# Fitting a helical minibinder to a crab obstructor-E-like protein

A helix lying across strands and loops must satisfy several kinds of chemistry at once. At this site on protein obstructor-E-like isoform X1, from the crab Portunus trituberculatus, nonpolar side chains are interspersed with hydroxyls, carboxylates and exposed backbone. The problem is to cover the first without stranding the rest away from water or a partner.

Target sequence: MQQPTYPSEFCVRRHGVFADPNEAICNRFHTCKDGFQEGFTDCTAGLHFDPKTGICTWPEAAGRTGCAENPQSCLKNGNFCCDGRQVFTAEGLAVPHPSYVNLDDCQKFYVCLNNLVPQESSCPLGQVFNDKTSLCDYPENVPECKDFYLNNPLFDVLYDDADGDGIRDFGDRRDFTQTSIN

Starting binder, 69 residues: QSPLEREFRRILRQLVKENGGVSEALVDQLMAEFRALEEQYEGASDEEFRRIMQMHINYVRVMIELARQ

Backbone model:
Amino acid sequence: MQQPTYPSEFCVRRHGVFADPNEAICNRFHTCKDGFQEGFTDCTAGLHFDPKTGICTWPEAAGRTGCAENPQSCLKNGNFCCDGRQVFTAEGLAVPHPSYVNLDDCQKFYVCLNNLVPQESSCPLGQVFNDKTSLCDYPENVPECKDFYLNNPLFDVLYDDADGDGIRDFGDRRDFTQTSIN
Amino acid sequence: QSPLEREFRRILRQLVKENGGVSEALVDQLMAEFRALEEQYEGASDEEFRRIMQMHINYVRVMIELARQ
């Protein structure tokens, strides 16, 4: 009487990613190979695993019921929080994922995903976050950050490709702060 | 189909490539979200739509980074 049990508690099928069998745990999925659980992954705080698509997404889009309440509004280090209030443009249109300045690092910024889930992200190398426009921009357009890359060891490497290790493609990158979207 | 949708798809493909690829399900979700955003902002001024579009690119970058393994 030593038949393997299928499906396992975590592995509905032999291969794939599956929701946690505890219906109250909506942010976790398990990776399965050959019927064995290789591990689990928790979605970013505020997101739920959608077993229909195999991705983490918004609770409403995932459509799961019975989930334990577990909203997070602050980064783990406490440096930035989202208050859940909808942000609007001056013309009254909703901004679903507003961006905010990181006062400690000109290249970094924060995003409130769906106004609720705080994330830290970075502008492309060579750019800084422009607080007035909420966009990444060139340092010459952001007075408080104009010298950020000049005093940064990483900036020296970007402008001086003489290390002999590789080619830097500085200045060839288009950024998304251009004045026109064609 | 729209010119903006084509441009967004180009940007999305570049971001996915820079981050080592992501699932097709996420790509499909991000494309659907962009179509909804474009429809929601159809009546906005060009300047306001550009700002929102570029903020949306910030969001897309974050989502791809979160999904990257």

All structures here are computed, and every effect on binding is a prediction rather than a measurement.

The binder's third helix supplies most of the starting interface. Its N58 hydrogen-bonds to target S99 and rests against F109, while binder Y59 and V62 together cover target H97, V111, L113 and Q119. Each variant is built on the best design so far, called the template, and compared with it.

## E33M, Y41M and L66Q

In the starting binder, helix 2 residue E33 grazes target W58, and Y41 lies against target L93 while hydrogen-bonding to the A94 backbone. L66, on helix 3, meets target Q119. With all three replaced, the variant ranks far worse. No reliable binding arrangement emerges, and the loss cannot be assigned to one substitution.

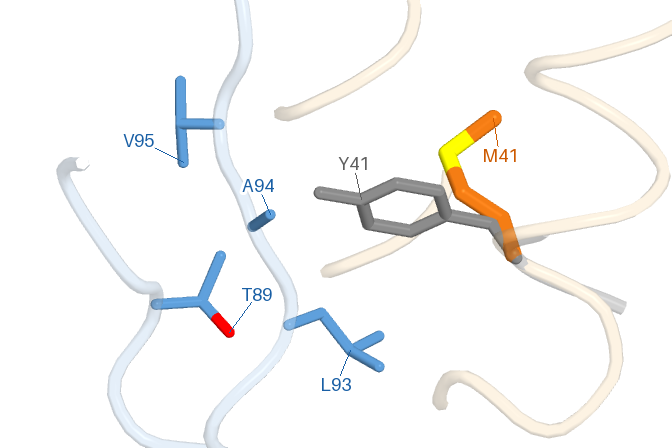
Y41M is overlaid on the earlier pose near target T89, L93, A94 and V95, with the old side chain gray, the new orange and target residues blue. Dashes in these pictures mark polar contacts in a single prediction; the text goes by what most predictions agree on, which may be fewer bonds.

## E48A

Binder E48, on helix 3, hydrogen-bonds to target T89 and lies against the likewise negative E91. Alanine is predicted to be beneficial and enters the template. It keeps contact with target E91, while binder A44 gains target L93 and binder N58 bonds to the target's S134 backbone. Relief of charge repulsion probably outweighs the lost hydrogen bond.

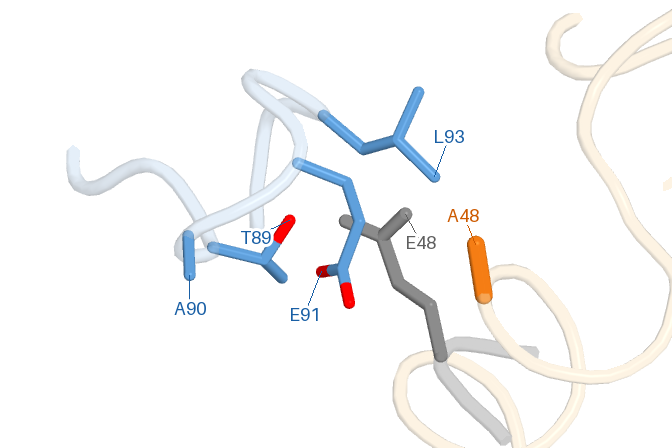
E48A is shown with target T89, A90, E91 and L93.

## L37W

On helix 2, binder L37 rests against target P96. Tryptophan here makes a poorer predicted binder. The model cannot place it confidently, perhaps because the indole is too bulky for the space beside the proline.

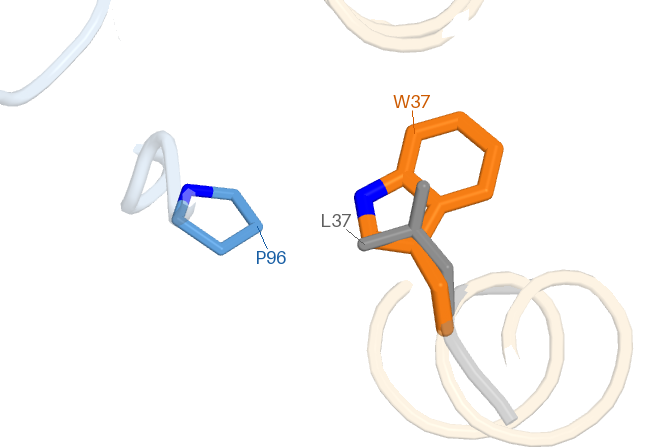
L37W is overlaid on the earlier pose beside target P96.

## L37K, Y41F and E65F

These substitutions alter binder L37, which touches target P96; Y41, which meets target L93 and A94; and helix 3 residue E65, which hydrogen-bonds to target S121. The combination is predicted to be strongly deleterious, leaving the pose uncertain. A charge at a nonpolar contact could contribute, as could the loss of hydrogen-bonding groups.

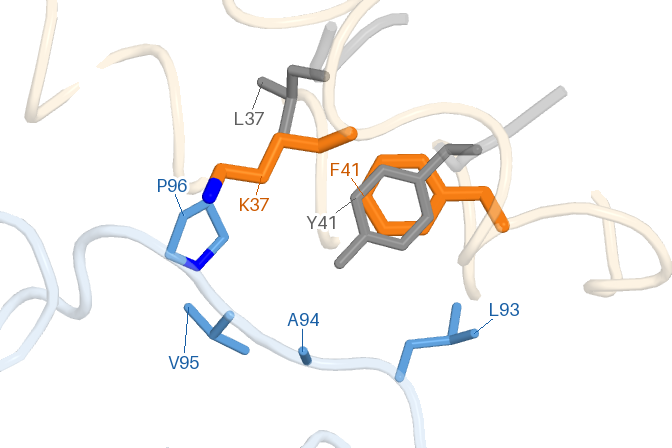
Y41F and L37K appear with target L93, A94, V95 and P96.

## Y41D

Aspartate replaces the binder tyrosine that covers target L93 and bonds to the A94 backbone. The variant ranks far worse and has no dependable pose. A carboxylate may be costly to strip of water beside this largely nonpolar stretch of loop.

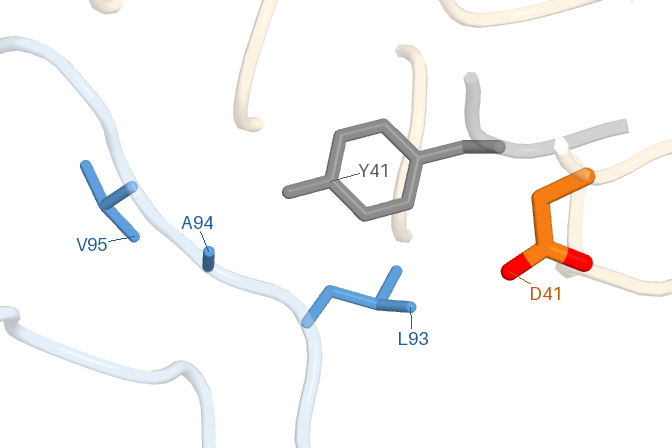
Y41D is overlaid on the earlier pose near target L93, A94 and V95.

## I11V, L37A and R61H

Binder I11, on helix 1, touches target I181, and L37 touches target P96. On helix 3, R61 leans on target P124 and hydrogen-bonds to T179. Together the substitutions give a poorer predicted binder. The pose shifts, none of the new residues holds a steady contact, and binder A48 leaves target E91. The shorter side chains plausibly lack reach, though their effects cannot be separated.

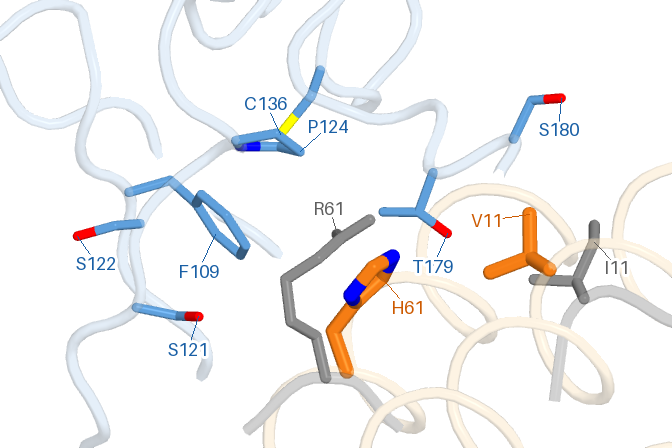
R61H and I11V appear with target residues including F109, P124, T179 and S180.

## R51T

Binder R51, on helix 3, forms a salt bridge with target E91. Threonine is predicted to be neutral, and the template keeps arginine. The new residue makes no lasting contact, suggesting that the ion pair contributes little net stability, as is common where water competes.

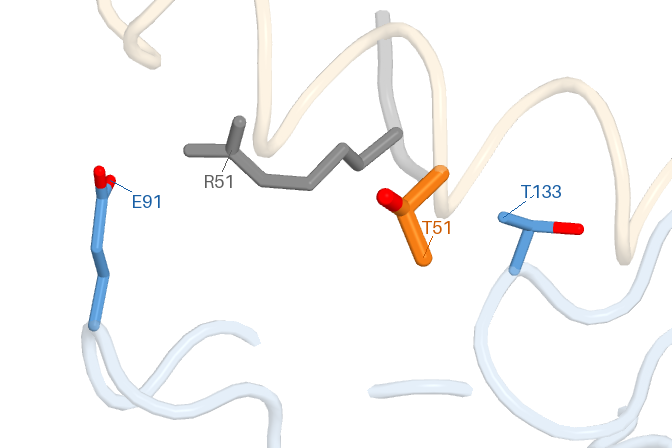
R51T is shown with target E91 and T133.

## Y41N

This substitution puts a small amide in place of the binder ring lying against target L93 and A94. The variant ranks far better and becomes the template. N41 only brushes target L93 and loses the backbone hydrogen bond, while binder E65 settles against target S121. These contacts do not readily explain so large a gain. The ring is evidently dispensable, and the contrast with similarly sized aspartate suggests that being uncharged matters.

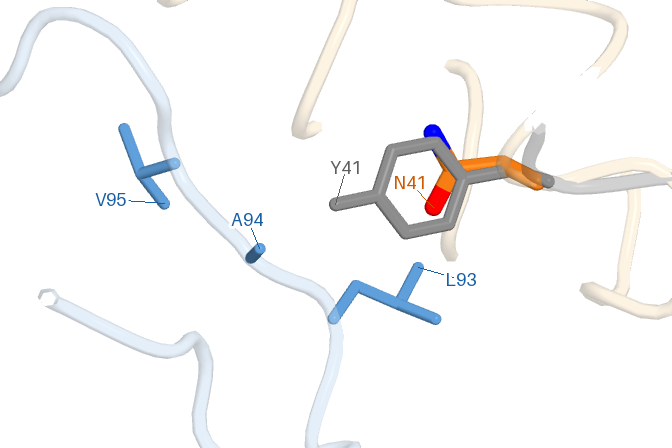
Y41N is shown with target L93, A94 and V95.

## E18N

On helix 1, binder E18 skims target T177, Q178 and T179. With asparagine the design ranks about the same, so the template stands. N18 just reaches target T179, consistent with a peripheral position whose charge matters little.

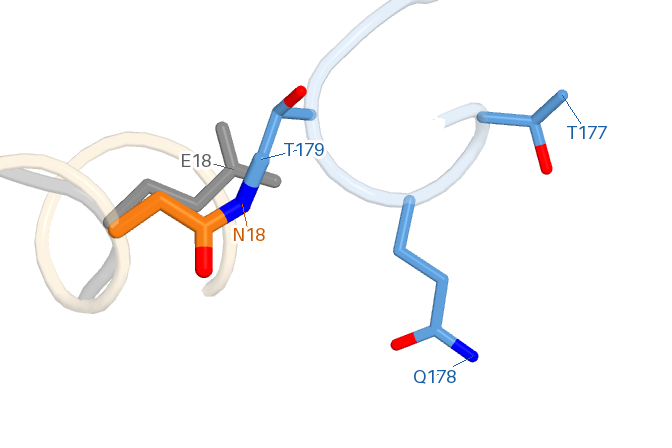
E18N appears beside target T177, Q178 and T179.

## L37K, A48K and M53R

Binder L37, A48 and helix 3 residue M53 contact target P96, E91 and I181, respectively. Making all three positive is predicted to be strongly deleterious. No convincing pose remains. Although lysine could in principle pair with target E91, any benefit may be overwhelmed by placing charges against proline and isoleucine.

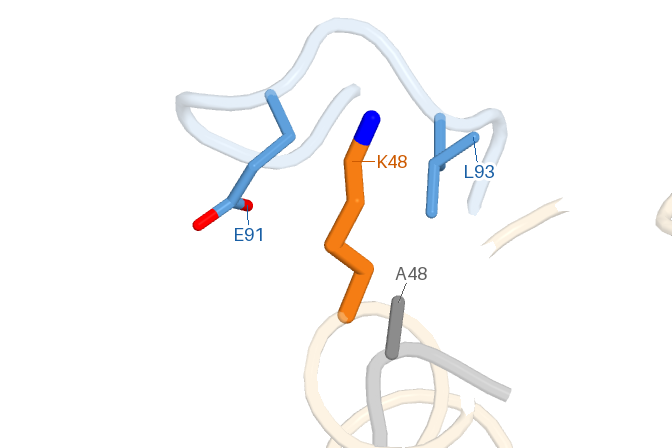
A48K is shown with target E91 and L93.

## E18Y, L37I and M55S

Binder E18 lightly touches target T177 through T179, L37 meets target P96, and M55, on helix 3, lies against target V95 and S134. The variant is a far poorer predicted binder. Its pose shifts: Y18 and I37 hold no steady contact, and S55 only grazes target V95 through P98. New hydrogen bonds to target E91 and the T133 backbone apparently cannot repay the lost nonpolar packing, though no substitution is isolated.

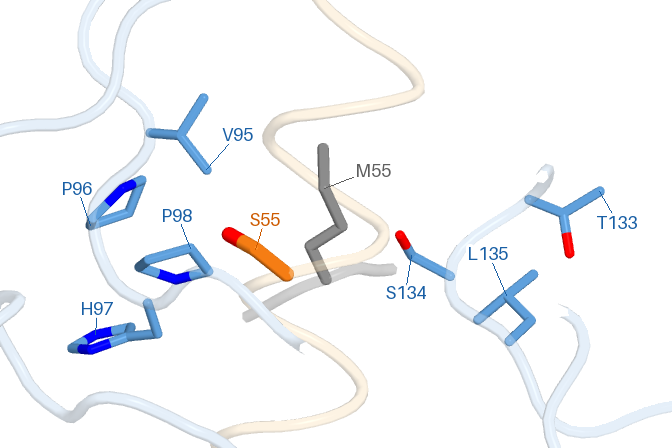
M55S appears with target V95 through P98 and T133 through L135.

## E7W

Binder E7, on helix 1, makes marginal contact with target I181. The tryptophan variant ranks worse. Its ring finds target F176, but the binder moves and its E65 no longer nestles against target S121. The aromatic contact may come at the expense of fit elsewhere.

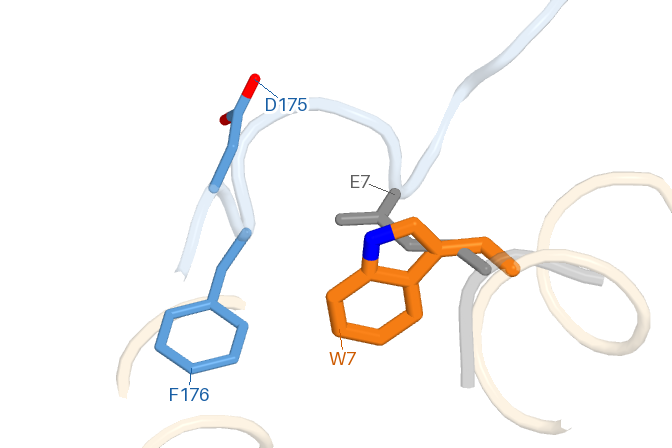
E7W is shown near target D175 and F176, with the old binder overlaid on the new pose.

## I52L

On helix 3, binder I52 sits against target T89 and L93. Its isomer leucine gives a better predicted binder and is carried forward. L52 contacts target L93 and V95, binder M55 moves from target V95 to T89, and binder R51 lies closely against target E91. Moving the branch point outward probably suits the contour of this loop.

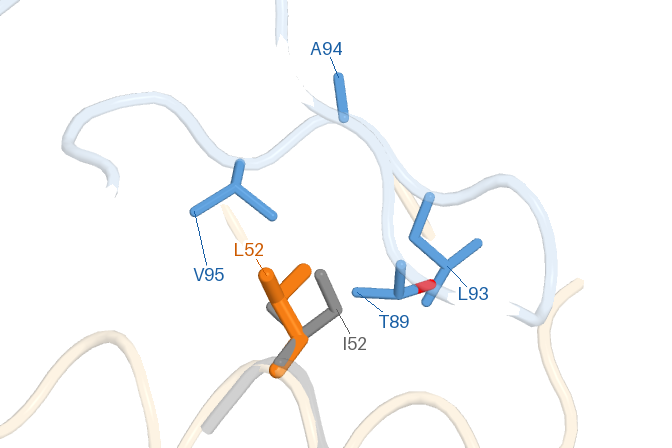
I52L is shown with target T89, L93, A94 and V95.

## E65R

Binder E65 both touches and hydrogen-bonds to target S121. Reversing its charge is predicted to be neutral, leaving the template unchanged. Arginine bonds instead to target Q119 and the E120 backbone, apparently an even exchange of polar partners.

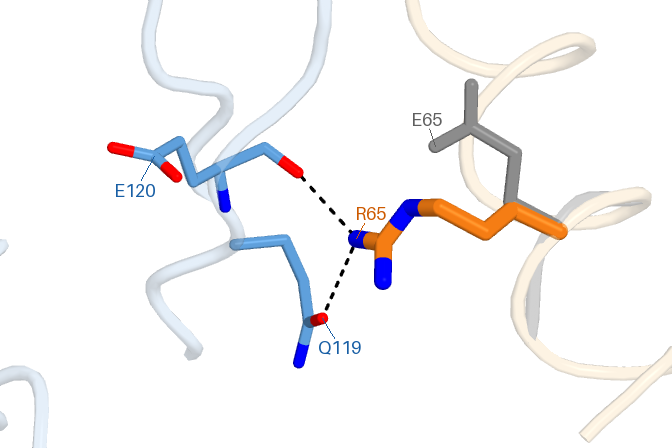
E65R appears near target Q119 and E120, with the old binder overlaid on the new pose.

## E65L

Leucine replaces the same binder glutamate, the partner of target S121. This variant ranks level with the template and is not retained. L65 scarcely reaches target E120, and binder I11 loses target I181. The hydrogen bond at position 65 therefore seems to add little.

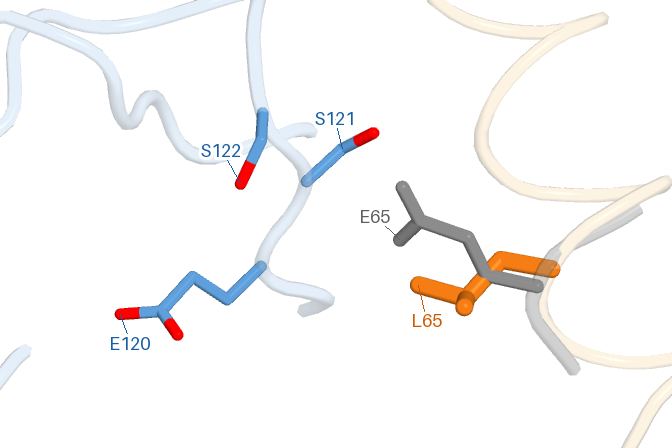
E65L is shown with target E120, S121 and S122.

## N19Q, M55I and E65R

Binder N19, on helix 1, has no stable target contact, whereas M55 now touches target T89 and E65 bonds to target S121. The combination ranks better and becomes the template. Q19 remains unengaged, I55 rests on target S134, and R65 bonds to the target's E120 backbone. Binder V62 gains contact with target L113, although some packing against target S99, P124 and I181 is lost. Since E65R alone is predicted to be neutral, a better fit of the compact isoleucine is plausible, but N19Q or a joint effect cannot be excluded.

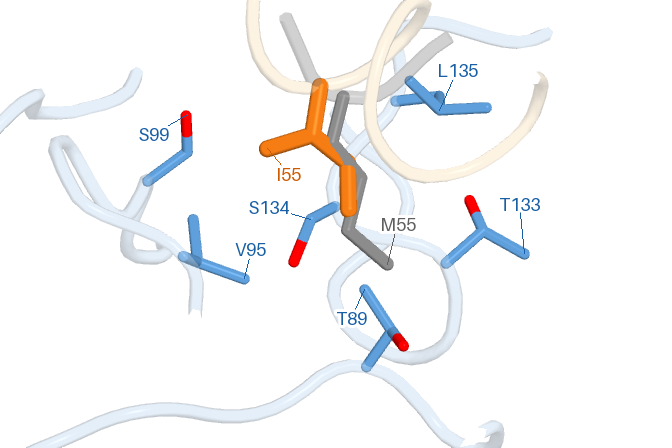
M55I appears with target T89, V95, S99 and T133 through L135.

## Q14I

Binder Q14, on helix 1, has no persistent partner on the target. Isoleucine is predicted to be neutral and is not adopted. It merely brushes target S180, probably burying too little surface to matter.

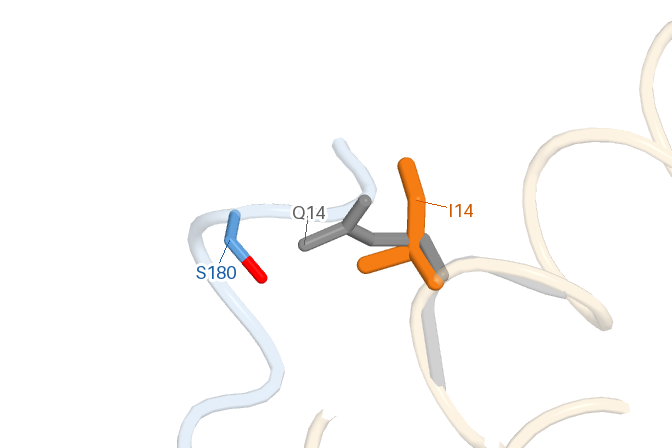
Q14I is shown near target S180, with the old binder overlaid on the new pose.

## The resulting design and what the site favors

The best design carries N19Q, Y41N, E48A, I52L, M55I and E65R. It ranks far better than the start, and its interface is predicted with confidence.

Final sequence: QSPLEREFRRILRQLVKEQGGVSEALVDQLMAEFRALEEQNEGASDEAFRRLMQIHINYVRVMIRLARQ

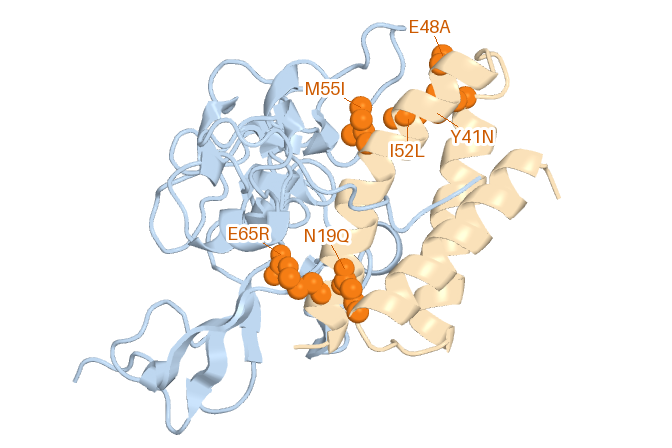
The final complex shows the target in pale blue and the binder in pale orange, with side chains that differ from the start as orange spheres.

The predictions favor an interface carried by helix 3. Binder N58 hydrogen-bonds to target S99 and the S134 backbone, while binder Y59, V62, M63 and L66 cover the target surface formed by H97, V111, L113 and Q119. None of these binder residues is varied alone, so their importance is inferred from structure.

Facing the target loop from T89 to P96, the favored binder side chains are uncharged and modest in size: leucine at 37, asparagine at 41, alanine at 48 and leucine at 52. A nonpolar residue also seems suited to 55, although that evidence comes from combined substitutions. Binder positions 14, 18, 51 and 65 tolerate the single substitutions tried.

The predictions argue against negative charge at binder positions 41 and 48, against tryptophan at 7 and 37, and, less certainly, against shrinking or charging several nonpolar contacts at once. Overall, they reward a suitable shape and charge beside this loop more than the preservation of each hydrogen bond or salt bridge.